Student: The target is an ABM domain-containing protein: MITFVNRFTLTGEAEEFEKAFDSTAAFLRAQPGLIKYTLSRQLDEPTSYINIALWESADALRAALAHPDFGNHAKAMRGLAESQGAVFGPRLSFDAPVAEAA

The starting minibinder is: GLSDEELLELVHVTSIKFQQLVYAVGANPADFIPAIPDDYDPNAPITVPEEGTGAQRRRIRREAERYKALVKERNRRRQ

Here is the predicted structure of the unmutated complex.
Amino acid sequence: MITFVNRFTLTGEAEEFEKAFDSTAAFLRAQPGLIKYTLSRQLDEPTSYINIALWESADALRAALAHPDFGNHAKAMRGLAESQGAVFGPRLSFDAPVAEAA
Amino acid sequence: GLSDEELLELVHVTSIKFQQLVYAVGANPADFIPAIPDDYDPNAPITVPEEGTGAQRRRIRREAERYKALVKERNRRRQ
């Protein structure tokens, strides 16, 4: 299991970026090995986003990004944000069994 | 060194980084390095996109050189 982290800095409109991201995510959800992802917007710098995605393996992520249909999604997103991505292996973790009080 | 599993993981991670850098300049990574590592000839000359800044193209070349070296080592271990 690996974590794929992408930092985005908008060069276009946030609403258009989020639509393009969701379209890319719809494609990636159909690929083998995607476990979960969360796109988050920086609260104090709203031109900055981060995506944190869990994949079953680096090979699964590589295959998804190499898919012929991914290139069009990458092109659309490139027009709306600059991005920097990196792949991380797990080292230390904790899952709290927390129930919501409300 | 790296175990065989760690080496293969780095082959895939480096491929991912290469793909991201090439997509960032608006080029297609498959034009330069095959999507499947076993289809890649690590003895072939490295080519990089003409698109992008000099710094972007140098970074792409650096990742391609890393990928080439990792694949050569994997192939050596399979002999």

All structures and binding effects discussed here are computed, not measured.

The first mutant is Q20S+Y23L+A24Q+G26D. What do the original residues touch, and how does it fare?

Tutor: Binder Q20 rests on target F4 and hydrogen-bonds to N6. Binder Y23 lies against target F70, G71 and A74 and hydrogen-bonds to the L65 backbone, while A24 and G26 graze target R78. The mutant is predicted to destabilize the complex greatly. S20 loses its contacts, and L23 keeps only F70 among its old partners. Target R78 gains a salt bridge from D26 and a backbone hydrogen bond from L23, apparently too little compensation.

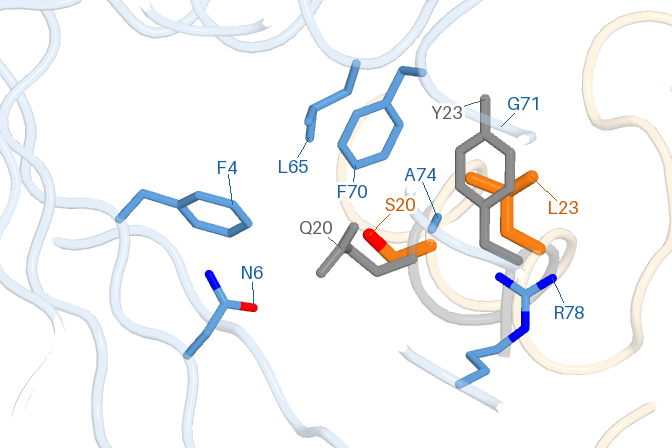
Y23L and Q20S, with old side chains gray and new ones orange, beside target F4, N6, F70 and R78 in blue. Dashes in these pictures mark polar contacts in a single prediction; the description keeps to bonds found in a majority of the models.

Student: What about E9D+Q19G+A24E+V25L?

Tutor: Binder Q19 contacts target L65 and A66, hydrogen-bonding to the A66 backbone; the other three only skim the target. The predicted effect is strongly negative. G19 makes no lasting contact, and binder Y23 loses its hydrogen bond. Glycine may also loosen the helix, though the four effects cannot be separated here.

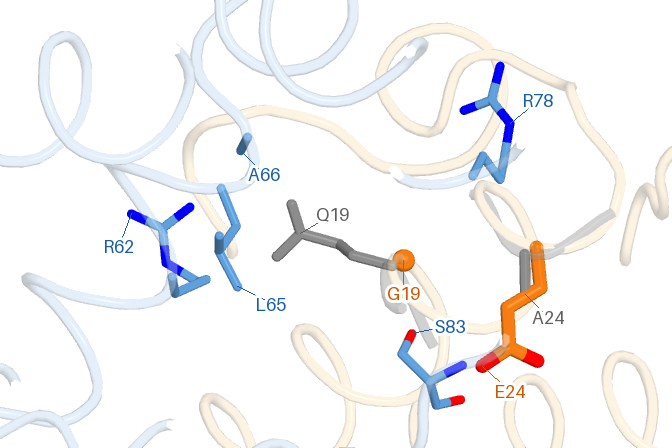
Q19G and A24E with target L65, A66, R78 and S83.

Student: And E9K alone?

Tutor: Binder E9 only brushes target I2 and A58. The mutation is predicted to impair binding. K9 still grazes A58, and such faint contacts do not explain the result.

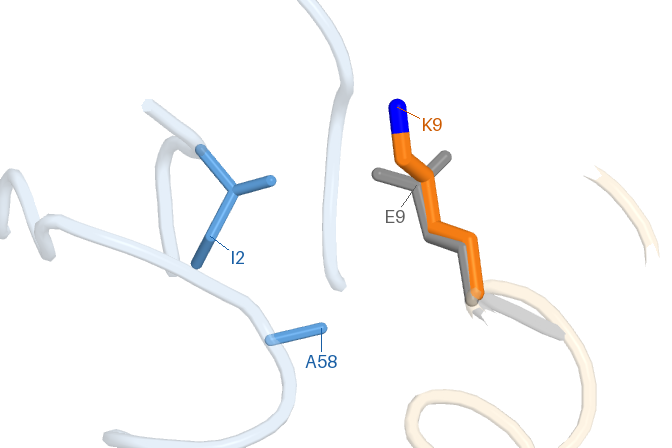
E9K with target I2 and A58.

Student: What if E9D keeps the charge?

Tutor: It replaces the same lightly touching glutamate and is strongly disfavored by the calculation. D9 grazes target A58, while binder I16 loses its contact there. Charge alone cannot explain both substitutions; aspartate's poor fit to helices may add to its cost.

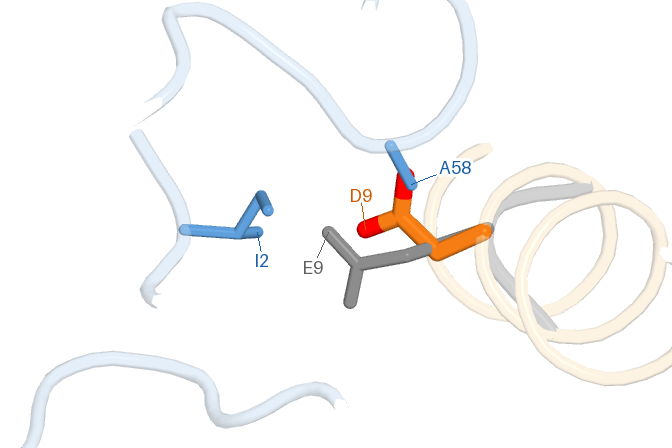
E9D with target I2 and A58.

Student: How does I16T+Q19N+A24E+G26N do?

Tutor: Binder I16 nestles among target A58, L61, R62 and V87, Q19 lies on target L65 and A66, and A24 and G26 skim target R78. This combination is predicted to impair binding severely. T16 retains only L61, and N19 hardly reaches its partners. Shrinking both side chains probably sacrifices more packing than new hydrogen bonds to R78 can repay.

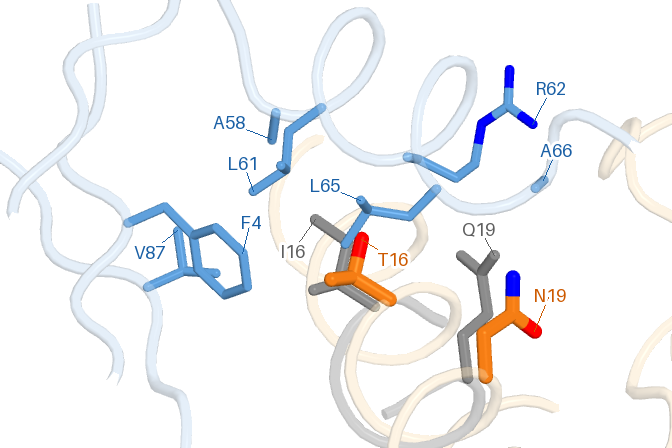
I16T and Q19N with target A58, L61, R62, L65, A66 and V87.

Student: What happens with S15W+I16S+Q19T+Y23R?

Tutor: Binder S15 leans on target R62, and I16, Q19 and Y23 make the contacts already described. The calculation heavily disfavors this mutant. It yields no reliable bound arrangement, so new contacts cannot be assigned. Perhaps too much of the helix's binding face changes at once.

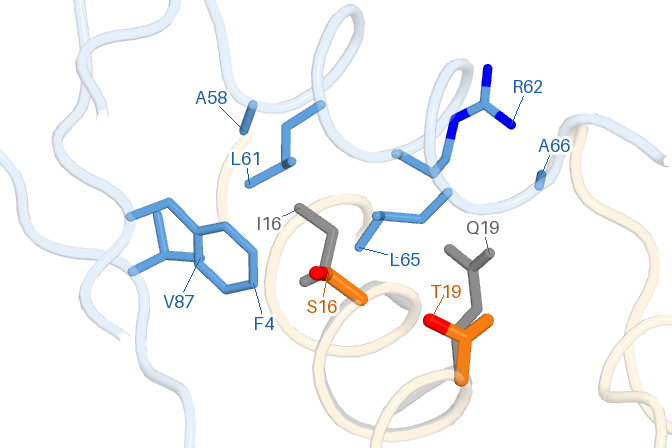
I16S and Q19T, overlaid on the baseline's pose, with target L61, R62, L65 and A66.

Student: What does Y23E do by itself?

Tutor: It removes the ring that covers target F70, G71 and A74, along with the hydrogen bond to L65. The predicted effect is negative. E23 makes only a backbone hydrogen bond to target R78, suggesting that a carboxylate cannot replace the ring on this nonpolar patch.

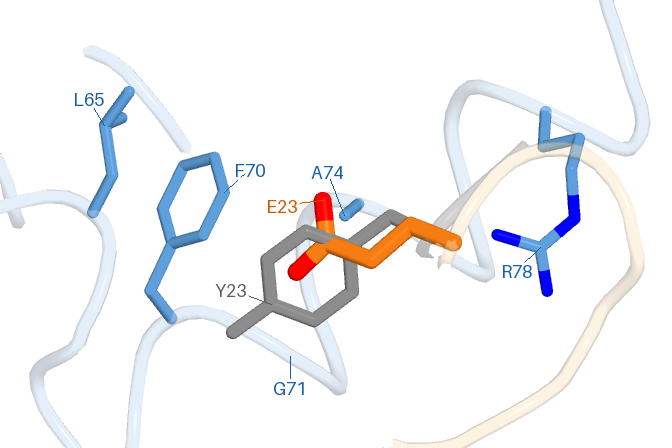
Y23E with target L65, F70, G71, A74 and R78.

Student: And the shorter Y23D?

Tutor: The same tyrosine contacts are at stake, and the mutation is predicted to destabilize the complex sharply. D23 scarcely reaches target R78, and binder Q19 leaves target A66, bonding to the L65 backbone instead. Shorter reach and lower helix propensity may explain why aspartate costs more than glutamate.

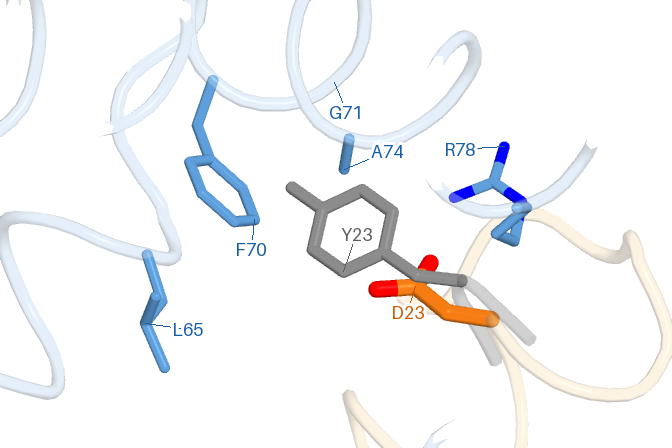
Y23D with target L65, F70, G71, A74 and R78.

Student: What about Q20M?

Tutor: Binder Q20 touches target F4 and hydrogen-bonds to N6. Methionine is predicted to improve binding, so this mutant becomes the baseline. M20 gives up the hydrogen bond but keeps F4 and adds target L65, which binder I16 now reaches too. A flexible nonpolar chain seems to suit these hydrophobic neighbors better than an amide.

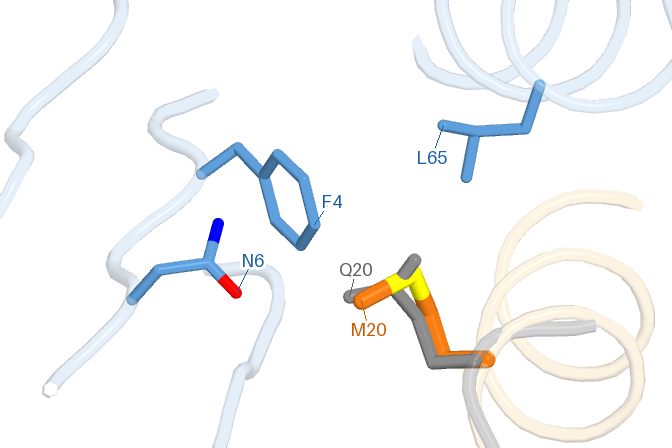
Q20M with target F4, N6 and L65.

Student: With M20 in place, how does Q19F fare?

Tutor: In this baseline, binder Q19 lies against target L65 and A66 and hydrogen-bonds to the backbones of R62 and A66. The predicted effect is about neutral, so the baseline stands. F19 covers L65 and A66 without those bonds, plausibly an even trade of polar contacts for nonpolar burial.

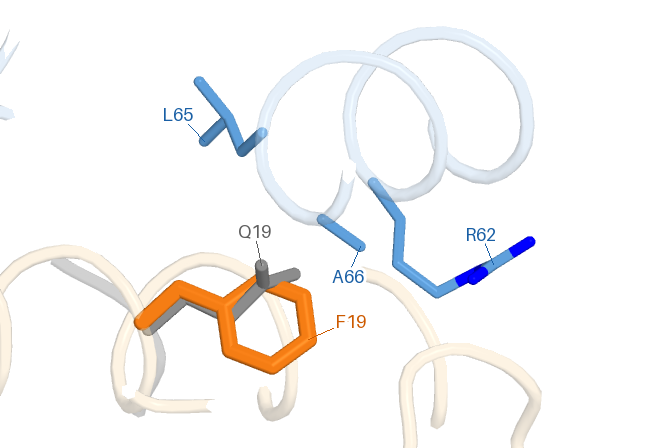
Q19F with target R62, L65 and A66.

Student: And Q19Y?

Tutor: Replacing that same doubly hydrogen-bonded glutamine leaves predicted binding essentially unchanged, and the mutation is not kept. Y19 rests on target A66 alone. The position appears to tolerate aromatic rings without profiting from them.

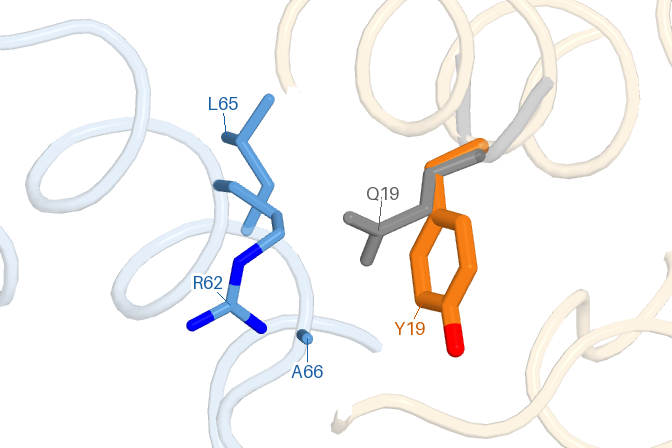
Q19Y with target R62, L65 and A66.

Student: What does Y23R do to this baseline?

Tutor: Binder Y23 still bonds to the target's L65 backbone and covers F70, G71 and A74. Arginine is disfavored by the calculation. R23 preserves the bond and the F70 contact but loses G71 and A74, while binder M20 shifts from target L65 to G85. The hydrogen bond seems insufficient without the ring's broad surface.

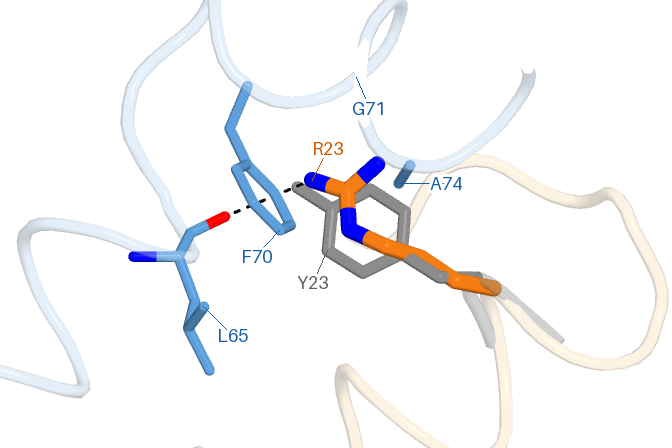
Y23R with target L65, F70, G71 and A74.

Student: How about H12L+S15L+Q19F+A30L?

Tutor: Binder H12 contacts target A58, D59 and R62, S15 touches R62, and Q19 has its two hydrogen bonds. A30, in a binder loop, has no stable partner. The set is predicted to stabilize the complex, and all four mutations join the baseline. L12 keeps A58 and D59, L15 keeps R62, F19 covers target L65 and A66, and L30 reaches A66, although binder P37 leaves R62. A wider nonpolar contact is a likely reason. Q19F alone is neutral, so the gain presumably involves the leucines, but none can be singled out.

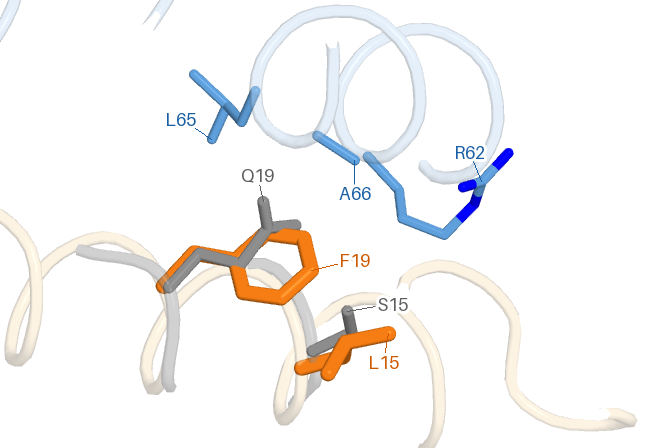
Q19F and S15L with target R62, L65 and A66.

Student: What happens with L30W?

Tutor: Binder L30 sits against target A66. Tryptophan is predicted to impair binding. W30 reaches both L65 and A66 on the target, but binder F19 loses both, so the bulky ring seems to displace its neighbor.

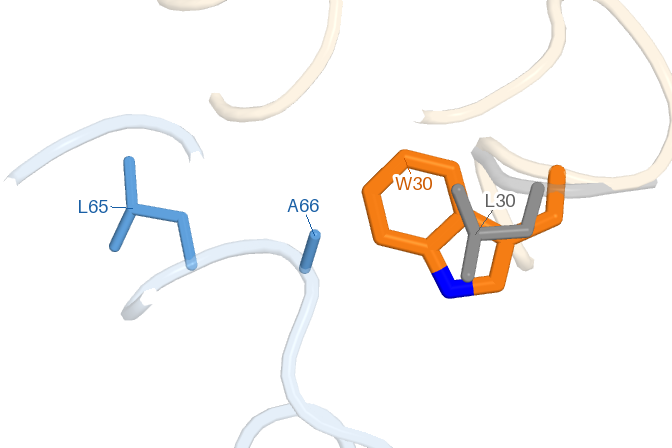
L30W with target L65 and A66.

Student: And V13A?

Tutor: Binder V13 rests on target V87. The calculation finds little difference, and valine stays. A13 only brushes V87, suggesting that this contact contributes little.

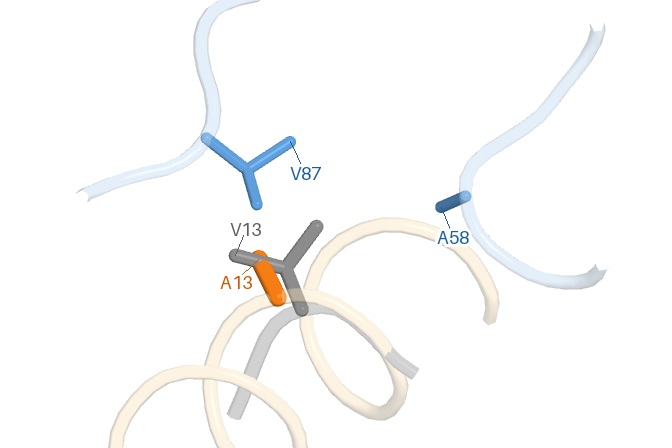
V13A with target A58 and V87.

Student: What about F19I+M20Q+L30N+A35P?

Tutor: Binder F19 covers target L65 and A66, M20 spans target F4 and L65, L30 touches A66, and the binder's A35 backbone hydrogen-bonds to target R62. The predicted effect is negative. I19 keeps only L65, and Q20 trades L65 for target G85 and the N6 hydrogen bond. N30 bonds to the A66 backbone, while P35 preserves the R62 bond. Hydrogen bonds again seem a poor exchange for nonpolar packing, consistent with Q20M, though the blame cannot be apportioned.

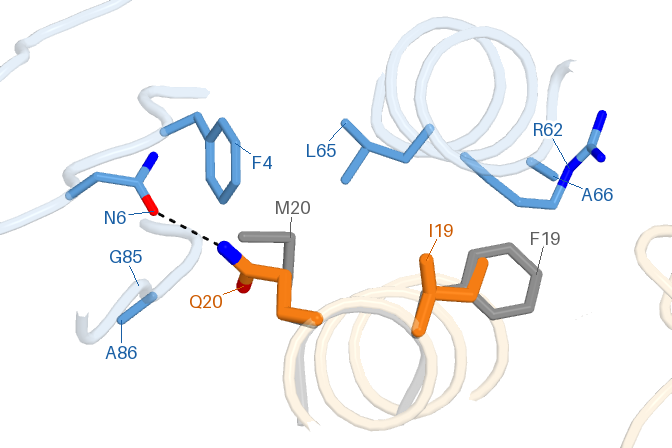
M20Q and F19I with target F4, N6, L65, A66 and G85.

Student: Which design comes out best overall?

Tutor: The one carrying H12L+S15L+Q19F+M20's parent mutation, that is, H12L+S15L+Q19F+Q20M+A30L. It is predicted to bind far better than the start, with a confidently modelled interface. Its sequence is: GLSDEELLELVLVTLIKFFMLVYAVGANPLDFIPAIPDDYDPNAPITVPEEGTGAQRRRIRREAERYKALVKERNRRRQ

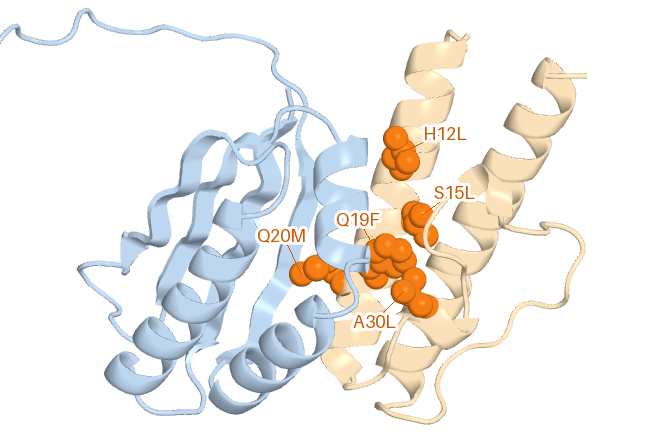
The final complex, with the target pale blue, the binder pale orange and side chains that differ from the start as orange spheres.

Student: So what does this target want from a binder?

Tutor: The predictions favor a largely nonpolar helix face built around binder positions 16, 20 and 23. That means isoleucine at 16 among target L61, L65 and V87, although it is only ever replaced alongside other residues; methionine at 20 against target F4 and L65; and tyrosine at 23, covering target F70, G71 and A74 while bonding to the L65 backbone. Leucines at binder positions 12, 15 and 30 are favored as a group with F19. Position 19 accepts glutamine or an aromatic ring, and 13 tolerates alanine.

The calculations disfavor charged residues at 23, lysine or aspartate in place of E9, tryptophan at 30, and combinations that put small or polar side chains along the binding face. In these models, extra polar contacts to target R78 do not make up for lost packing.